Target: DUF4087 domain-containing protein from Vibrio: MKFKFMLCALLLPLSLHAAENRCGWVLNPTPHNVWLHDRDGTWTISMMGDYLEETPSLYRFSEAFVDESQVVRNNGVYGYACACMKVNIDQERERITKIYQVNQLSLKRCQDDRAIADYVLD

Starting nanobody, with both chains numbered sequentially: QVQLVESGGGLVQAGGSLRLACIASGRTSSIYSMAWFRQAPGKEREFVAAIGWIDGSTYYGESVKGRFTISRDNAKNTVYLQMNRLKPEDTAVYFCAAYVLGFGSGYGGKGGNFWGQGTQVTVSS

Backbone model:
Amino acid sequence: MKFKFMLCALLLPLSLHAAENRCGWVLNPTPHNVWLHDRDGTWTISMMGDYLEETPSLYRFSEAFVDESQVVRNNGVYGYACACMKVNIDQERERITKIYQVNQLSLKRCQDDRAIADYVLD
Amino acid sequence: QVQLVESGGGLVQAGGSLRLACIASGRTSSIYSMAWFRQAPGKEREFVAAIGWIDGSTYYGESVKGRFTISRDNAKNTVYLQMNRLKPEDTAVYFCAAYVLGFGSGYGGKGGNFWGQGTQVTVSS
């Protein structure tokens, strides 16, 4: 949703933005190009020219994928996997701006989710 | 592939200072953090300090906090460790590590994806 409703100071509460739990395919096919594809869309974590800069977020991402059998690799550390992530979203830019937690899932979890299963087979 | 070369080690008297450097080369575009570890003979490898490559955030082990300072020069692909008020207990081989963004970048590498060969620091009493 790109449109922010203009706050009328007299009538509308401010929207609260809390950390969200989002689950889906996590793709990192090339250096610094990383995104999450979930049921609601595709959320950029990092890309050339618009990096995720917050070092703890990058560490949480990179250290989370401990089960090598559940990562599909195309070259070195690159490829895709399935995960749930607790994150901050910038809805307008379709970005993840901070990562609080990453929990690796089996590949089967994303393969069995009909809303997203076909994304990585393309 | 990232290659790391440490320098600046040597012999110094207790209370003295040394400055270590680590130069990264190769496919450095994915580096998001660099760190120093050390290992004394017969002991497990110990975390010393780390720095965020992009945001410059710094982290220190408890035994060196207040005495050591990590810094970076991104233009030279170099990280530094300024070591002050050195103690005999700081004697070790000091290793540089680089962390690359990706899947399992810390898995199997106990705190790093790529390692240098190390530089010896010896603090005499």
């Amino acid at each position: 949703m790109k449109f922010k409703f203009m706050l009328c100071a007299l009538l509308l509460p401010l929207s609260l933005h809390a950390a969200e739990n989002r689950c889906g395919w996590v793709l990192n096919p090339t250096p610094h190009n990383v995104w999450l594809h979930d049921r609601d869309g595709t959320w950029t974590i990092s890309m050339m020219g618009d990096y995720l800069e917050e070092t703890p977020s990058l560490y949480r991402f990179s250290e989370a994928f401990v089960d090598e059998s559940q990562v599909v690799r195309n070259n070195g550390v690159y490829g895709y996997a399935c995960a749930c992530m607790k994150v901050n979203i910038d809805q307008e830019r379709e970005r993840i701006t901070k990562i609080y937690q990453v929990n690796q899932l089996s590949l089967k979890r994303c393969q069995d989710d009909r809303a997203i299963a076909d994304y990585v087979l393309d | 592939q990232v290659q790391l070369v440490e320098s600046g080690g040597g012999l110094v008297q207790a209370g003295g200072s040394l400055r270590l450097a680590c130069i990264a080369s190769g496919r450095t575009s994915s580096i998001y953090s660099m760190a120093w570890f050390r290992q004394a003979p017969g002991k497990e490898r110990e975390f010393v300090a780390a720095i965020g490559w992009i945001d410059g955030s710094t982290y220190y082990g408890e035994s060196v906090k207040g005495r050591f300072t990590i810094s970076r020069d991104n233009a030279k692909n170099t990280v530094y460790l300024q070591m002050n008020r050195l103690k005999p207990e700081d004697t070790a081989v000091y290793f540089c590590a680089a962390y690359v963004l990706g899947f399992g970048s810390g898995y199997g590498g106990k705190g790093g994806n790529f390692w240098g060969q190390g530089t010896q620091v010896t603090v005499s009493s």

The structures and binding effects described here are computed, not measured, and however plausible they look, they remain predictions.

### Trial 1: Gly52 and Gly102

Problem: What happens when G52R + G102S gives CDR2 a long, charged side chain and CDR3 a small polar one?

Solution: Predicted affinity falls sharply, so the starting design stays the running best. There, the binder's Gly52 only grazes the target's Thr55, while the backbone of Gly102 hydrogen-bonds to the target's Ser62. With both replacements, the model finds no dependable placement for either residue. Arginine's bulk may be hard to fit where glycine sat, but this pair cannot separate the two effects.

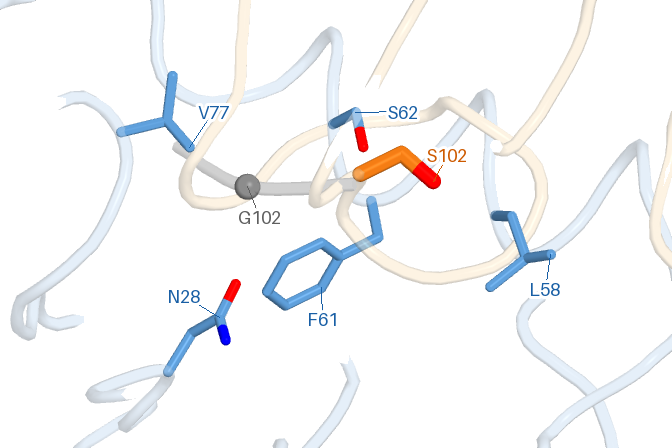
G102S laid onto the earlier pose, with the old side chain in gray, the new one in orange and the target's Asn28, Leu58, Phe61, Ser62 and Val77 in blue. The close-ups each come from a single predicted structure, whose polar contacts are dashed; the description keeps to bonds found in a majority of the models.

### Trial 2: Gly102 and Lys110

Problem: How does CDR3 respond to G102S + K110N, which adds a hydroxyl at one position and removes a positive charge at the other?

Solution: The modelled interaction gets weaker, and the starting design remains the running best. The Gly102 backbone bond to the target's Ser62 gives way to light contact between Ser102 and the target's Asn28, Phe61 and Ser62. Residue 110 has no steady target contact before or after. Nearby, Leu101 loses its packing on His32, Phe103 a backbone bond with Val77, and Ser30 its bond to Tyr78. The added side chain may disturb a close fit, though the pair leaves that open.

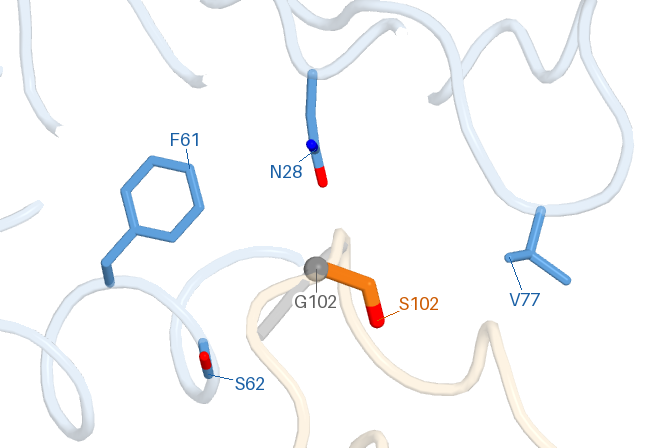
G102S beside the target's Asn28, Phe61, Ser62 and Val77.

### Trial 3: Gly52 and Lys110

Problem: Does G52R + K110N, a positive charge added in CDR2 and one removed from CDR3, suit the target?

Solution: This combination is expected to hurt binding badly, and the starting design is kept. Gly52 began with a faint touch on the target's Thr55, and Lys110 with no steady contact. Neither replacement residue can be placed with confidence. Arginine's size is again a possible cause, but the contacts do not settle it.

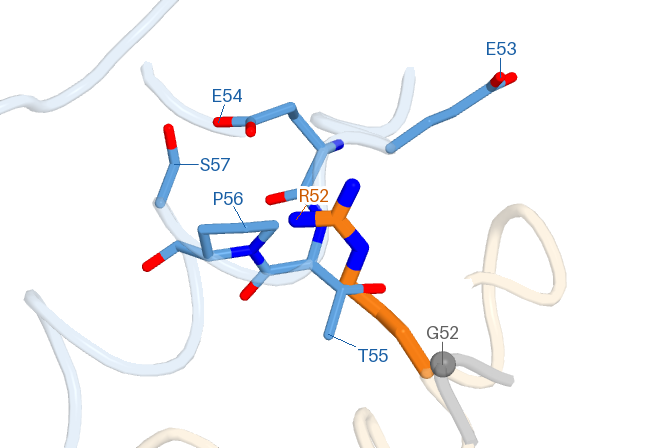
G52R laid onto the earlier pose, near the target's Glu53, Glu54, Thr55, Pro56 and Ser57.

### Trial 4: Gly102

Problem: What does G102S do in CDR3 when it is the only replacement?

Solution: Predicted affinity decreases, though less drastically than in the trials with G52R, and the starting design is still the running best. Ser102 gives up the backbone hydrogen bond to the target's Ser62 and packs against Val77 instead. Leu101 loses its contact with the target's His32, and Phe103 its backbone pairing with Val77. Even a small side chain seems to cost more here than it returns.

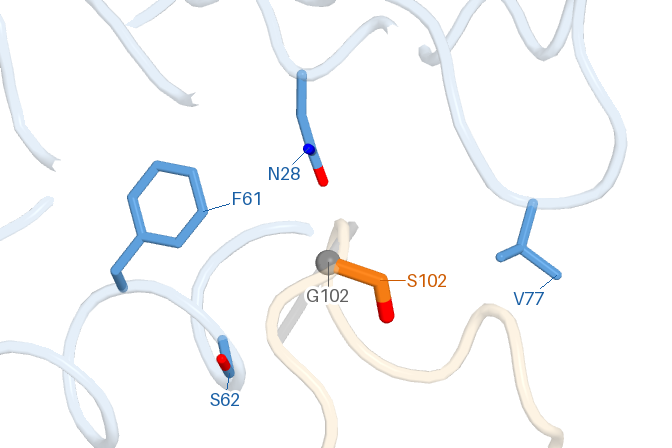
G102S with the target's Asn28, Phe61, Ser62 and Val77.

### Trial 5: Leu101

Problem: Can a polar ring replace a greasy side chain in CDR3, as in L101H?

Solution: The modelled interaction gets much weaker, leaving the starting design in place. Leu101 packs on the target's His32, Leu58 and Phe61, whereas His101 has no reliable modelled position. Histidine is more polar than leucine, which probably makes it a poorer partner for Leu58 and Phe61.

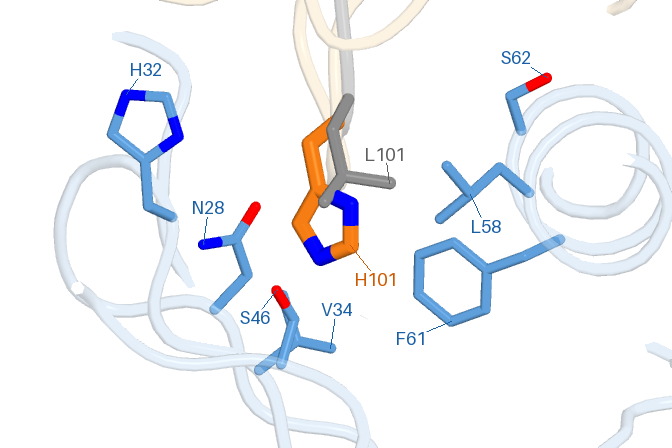
L101H and the surrounding target residues, including His32, Val34, Leu58 and Phe61.

### Trial 6: Asp55

Problem: Is the negative charge in CDR2 needed, or will the neutral side chain of D55T do?

Solution: D55T is expected to hurt severely, and the starting design carries on. Asp55 packs on the target's Glu53 and hydrogen-bonds to both the backbone and the side chain of the target's Thr55. The model gives no trustworthy pose for the binder's new Thr55. Threonine lacks aspartate's charged carboxylate, so it may not be able to replace that pair of bonds.

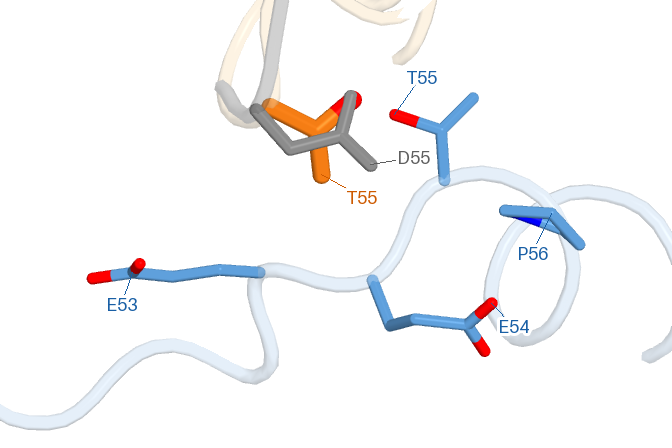
D55T laid onto the earlier pose, beside the target's Glu53, Glu54, Thr55 and Pro56.

### Trial 7: Gly52 and Asn113

Problem: What if CDR2 gains a charge while CDR3 trades a polar side chain for a greasy one, through G52R + N113L?

Solution: Predicted affinity drops by a large margin, and the starting design holds its place. Gly52 had barely met the target's Thr55, and Asn113 had no steady contact to lose. Both new residues end up without a confident placement. The old contacts are too slight to explain so large an effect, or to say which replacement matters more.

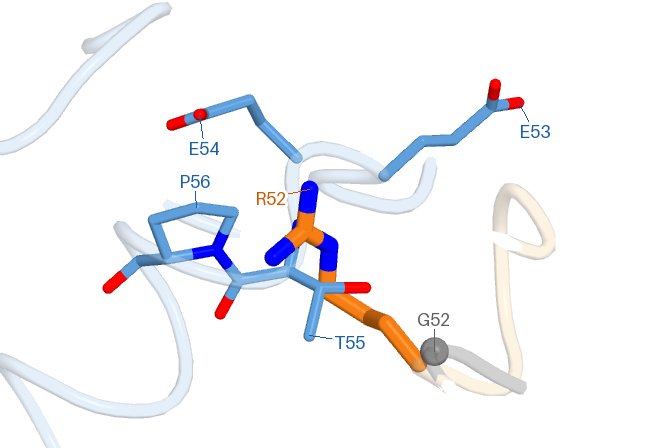
G52R laid onto the earlier pose, with the target's Glu53, Glu54, Thr55 and Pro56.

### Trial 8: Ser33

Problem: Is there room in CDR1 for the larger ring of S33H?

Solution: The prediction says binding becomes far weaker, so the starting design is retained. Ser33 makes only slight contact with the target's Thr55, and His33 cannot be positioned reliably. Histidine is much larger than serine, so crowding is a reasonable guess, but the lost contact alone does not account for the result.

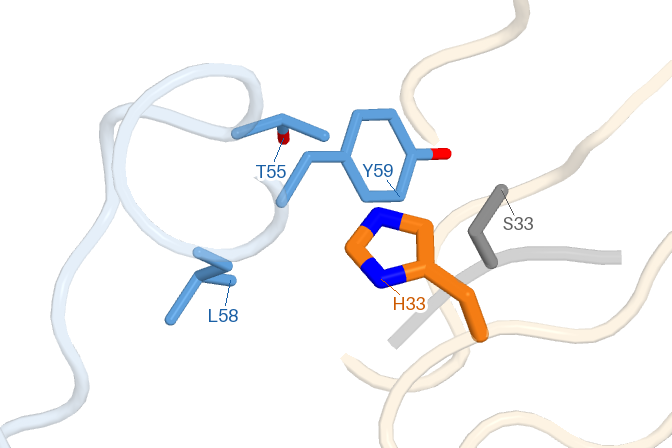
S33H near the target's Thr55, Leu58 and Tyr59.

### Trial 9: Gly104

Problem: Does CDR3 accept a polar side chain at another glycine, with G104N?

Solution: Predicted affinity stays about level, and with no gain to carry forward, the starting design remains the running best. The backbone pairing between Gly104 and the target's Ser62 disappears, as does the neighboring Gly102 bond to Ser62. Asn104 offers only light touches on Ser62 and Val77. The listed contacts do not show what makes up for those losses.

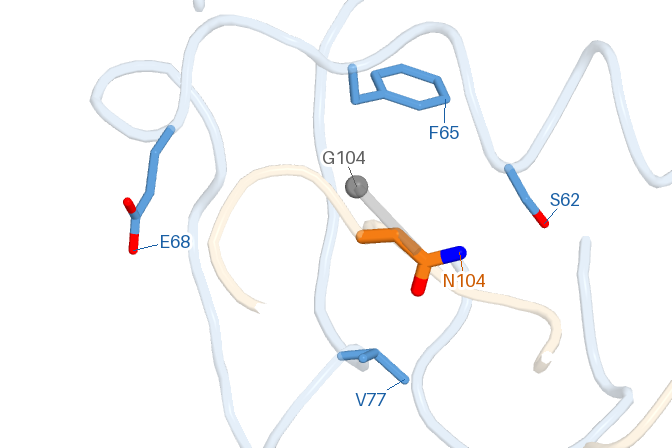
G104N with the target's Ser62, Phe65, Glu68 and Val77.

### Trial 10: Gly102 and Asn113

Problem: How do two CDR3 replacements, G102S + N113L, behave together?

Solution: The pair is expected to hurt a great deal, and the starting design stays. Gly102 loses its backbone bond to the target's Ser62, Asn113 had no steady contact, and neither new residue is placed with confidence. G102S alone was less damaging, so N113L may add harm, perhaps by swapping a polar side chain for a greasy one.

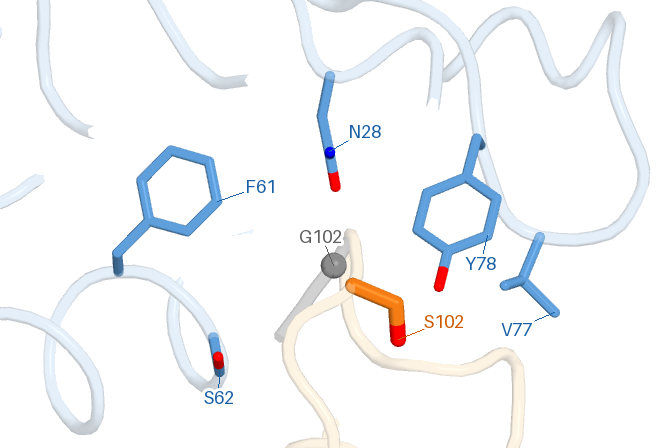
G102S beside the target's Asn28, Phe61, Ser62, Val77 and Tyr78.

### Trial 11: Val100 and Phe103

Problem: Can V100W + F103Q move an aromatic ring from one CDR3 position to another?

Solution: Predicted affinity falls steeply, and the starting design is still the one to beat. Val100 merely brushes the target's Ser62. Phe103 is buried among Val26, Asn28, Phe61, Phe65, Val71, Gly79, Tyr80 and Ala81, and its backbone bonds to Arg73 and Val77. Neither new residue has a dependable pose. Polar glutamine is probably a poor filling for so greasy a pocket, although V100W could also contribute.

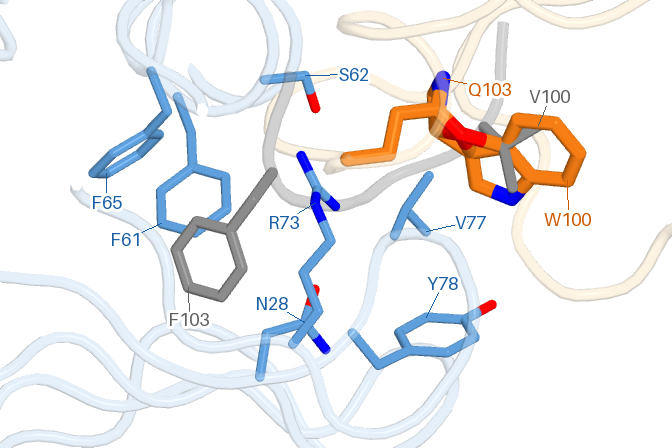
F103Q and V100W laid onto the earlier pose, with target residues including Phe61, Phe65, Arg73 and Val77.

### Trial 12: Ser29 and Tyr99

Problem: What follows from S29Q + Y99L, a longer polar side chain in CDR1 and a smaller, greasy one in CDR3?

Solution: Predicted affinity rises dramatically, and this double variant becomes the running best. The nanobody shifts on the target. Gln29 loses the backbone bond Ser29 made to His32, while Leu99 packs on both Leu58 and Tyr59, where Tyr99 met only Tyr59. The binder's Tyr32 gains a bond to Ser46 and packing on Tyr51, and the Ser33 backbone now bonds to the target's Tyr59. Leucine's greasy side chain suits Leu58, but the two replacements cannot be credited separately.

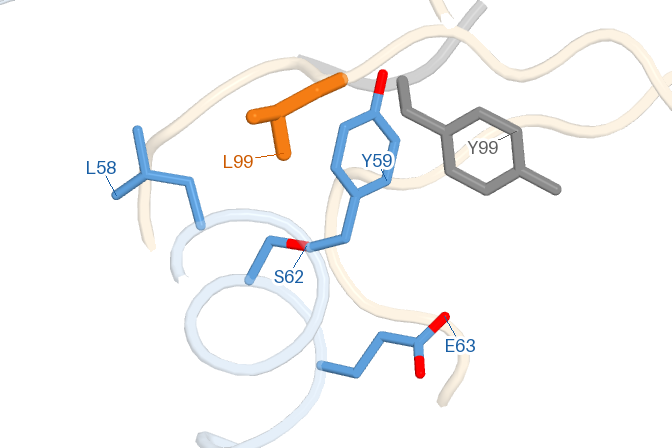
Y99L with the target's Leu58, Tyr59, Ser62 and Glu63.

### Trial 13: Leu101

Problem: In the shifted pose, does the branched side chain of L101I serve as well as leucine?

Solution: The modelled interaction gets weaker, so the double variant is kept. Leu101 lightly touches several target residues, among them Pro31, Val34, Leu58 and Val77, while Ile101 packs on Leu58. Elsewhere, Arg45 gains a salt bridge with Glu63 and the binder's Tyr59 a bond to Glu54. These contacts look favorable, so they do not explain the loss.

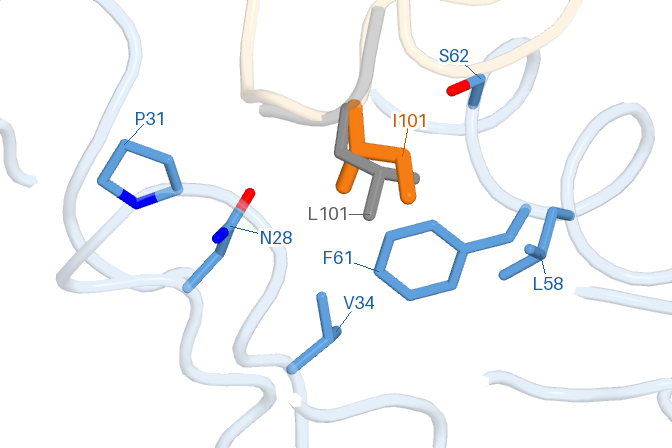
L101I near target residues including Asn28, Pro31, Val34, Leu58 and Phe61.

### Trial 14: Gly52

Problem: How does G52R, on its own, fare in the shifted pose?

Solution: G52R is expected to help, and it joins S29Q and Y99L in the running best. Gly52 had no steady target contact here, whereas Arg52 packs on the target's Tyr51. Ile54 also reaches Tyr51, Ser33 packs on the target's Tyr59, and the Ser105 backbone bonds to Glu68, while Asp55 lets go of Tyr51. Arginine's long side chain probably pays off by reaching an aromatic surface.

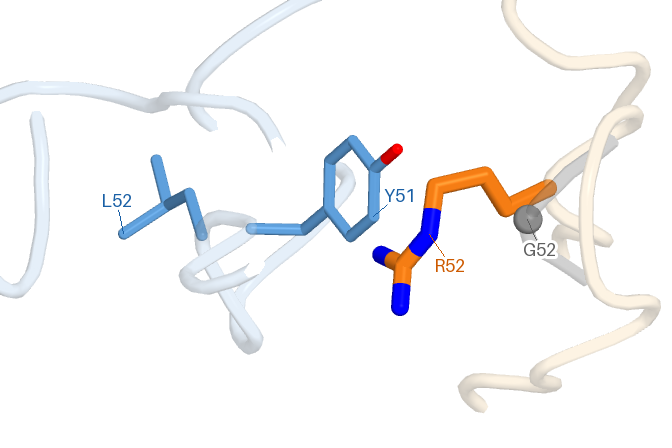
G52R beside the target's Tyr51 and Leu52.

### Trial 15: Ala35

Problem: Would a polar group at the end of CDR1, from A35N, improve the contact?

Solution: Predicted affinity decreases, and the triple variant remains the running best. Ala35 packs on the target's Tyr59; Asn35 does too, and adds a hydrogen bond. Yet Ser33 loses its own bonds to that tyrosine, and Tyr32 its packing on His32. The larger polar side chain seems to gain one bond at its neighbors' expense.

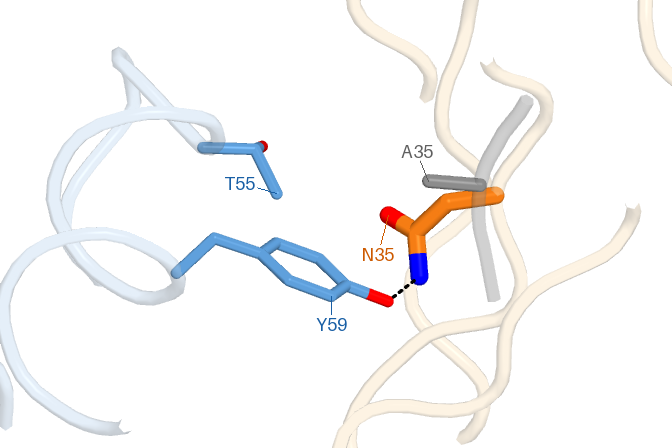
A35N with the target's Thr55 and Tyr59.

### Trial 16: Tyr59 and Gly112

Problem: Can CDR2 do without an aromatic ring while CDR3 gains a methyl group, in Y59I + G112A?

Solution: The pair is expected to weaken binding greatly, so the triple variant stands. The binder's Tyr59 packs on Glu53, Glu54 and Pro56, but Ile59 keeps only Pro56. Ala112 preserves the backbone pairing with Ser62, while Ser105 loses its bonds to Glu68. The smaller, non-aromatic side chain likely covers less of the target, though G112A may share the blame.

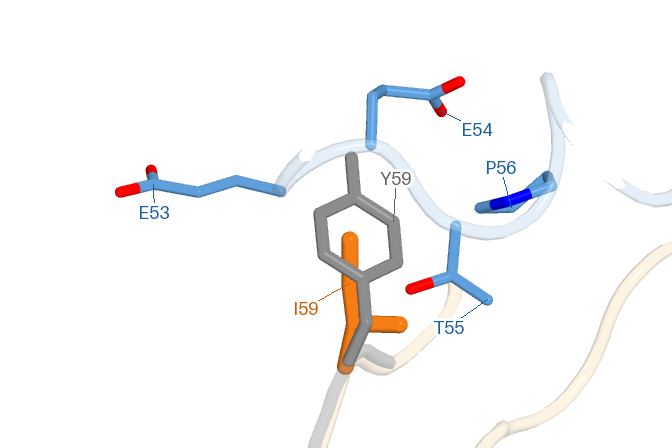
Y59I near the target's Glu53, Glu54, Thr55 and Pro56.

### What this target wants from a binder

The overall best carries S29Q, Y99L and G52R, and its predicted affinity is far above the starting design's: QVQLVESGGGLVQAGGSLRLACIASGRTQSIYSMAWFRQAPGKEREFVAAIRWIDGSTYYGESVKGRFTISRDNAKNTVYLQMNRLKPEDTAVYFCAALVLGFGSGYGGKGGNFWGQGTQVTVSS

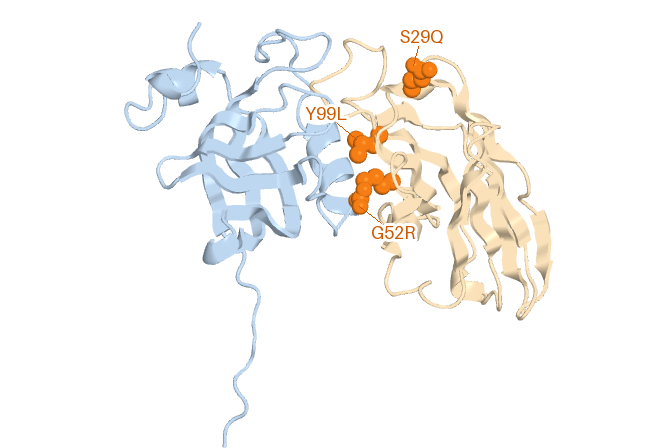
The whole final complex, with the target in pale blue, the binder in pale orange and the side chains that differ from the start as orange spheres.

The predictions favor a greasy CDR3 core. Phe103 fills the target's pocket around Phe61, Phe65 and Tyr80, and a large aromatic side chain looks right there, although its only replacement came with V100W. Position 101 favors leucine over both histidine and isoleucine. Leucine at 99 suits Leu58 and Tyr59, but its benefit was never separated from that of S29Q.

Around this core, small residues matter. Ser33 and Ala35 sit against the target's Tyr59, and larger polar replacements at either position are predicted to hurt. Gly102 is best left alone, since serine weakened the starting design alone and in pairs. Gly104 is more forgiving, at least in the starting pose.

In CDR2, an aromatic side chain at 59 appears useful against Glu53, Glu54 and Pro56, with the doubt that G112A was tested alongside its loss. Asp55 mattered in the starting pose, but was not retested after the shift. Arg52 helps by reaching Tyr51 in the shifted pose; in the starting pose, every combination containing it did badly. A replacement is therefore worth retrying when the pose changes.

Polar contacts complete the edge: Arg45 pairs with Glu63, Ser105 bonds to Glu68, and Asn113 bonds to Ser62, Glu63 and the backbone of Tyr59. Leucine at 113 is best avoided, though it was tried only in pairs.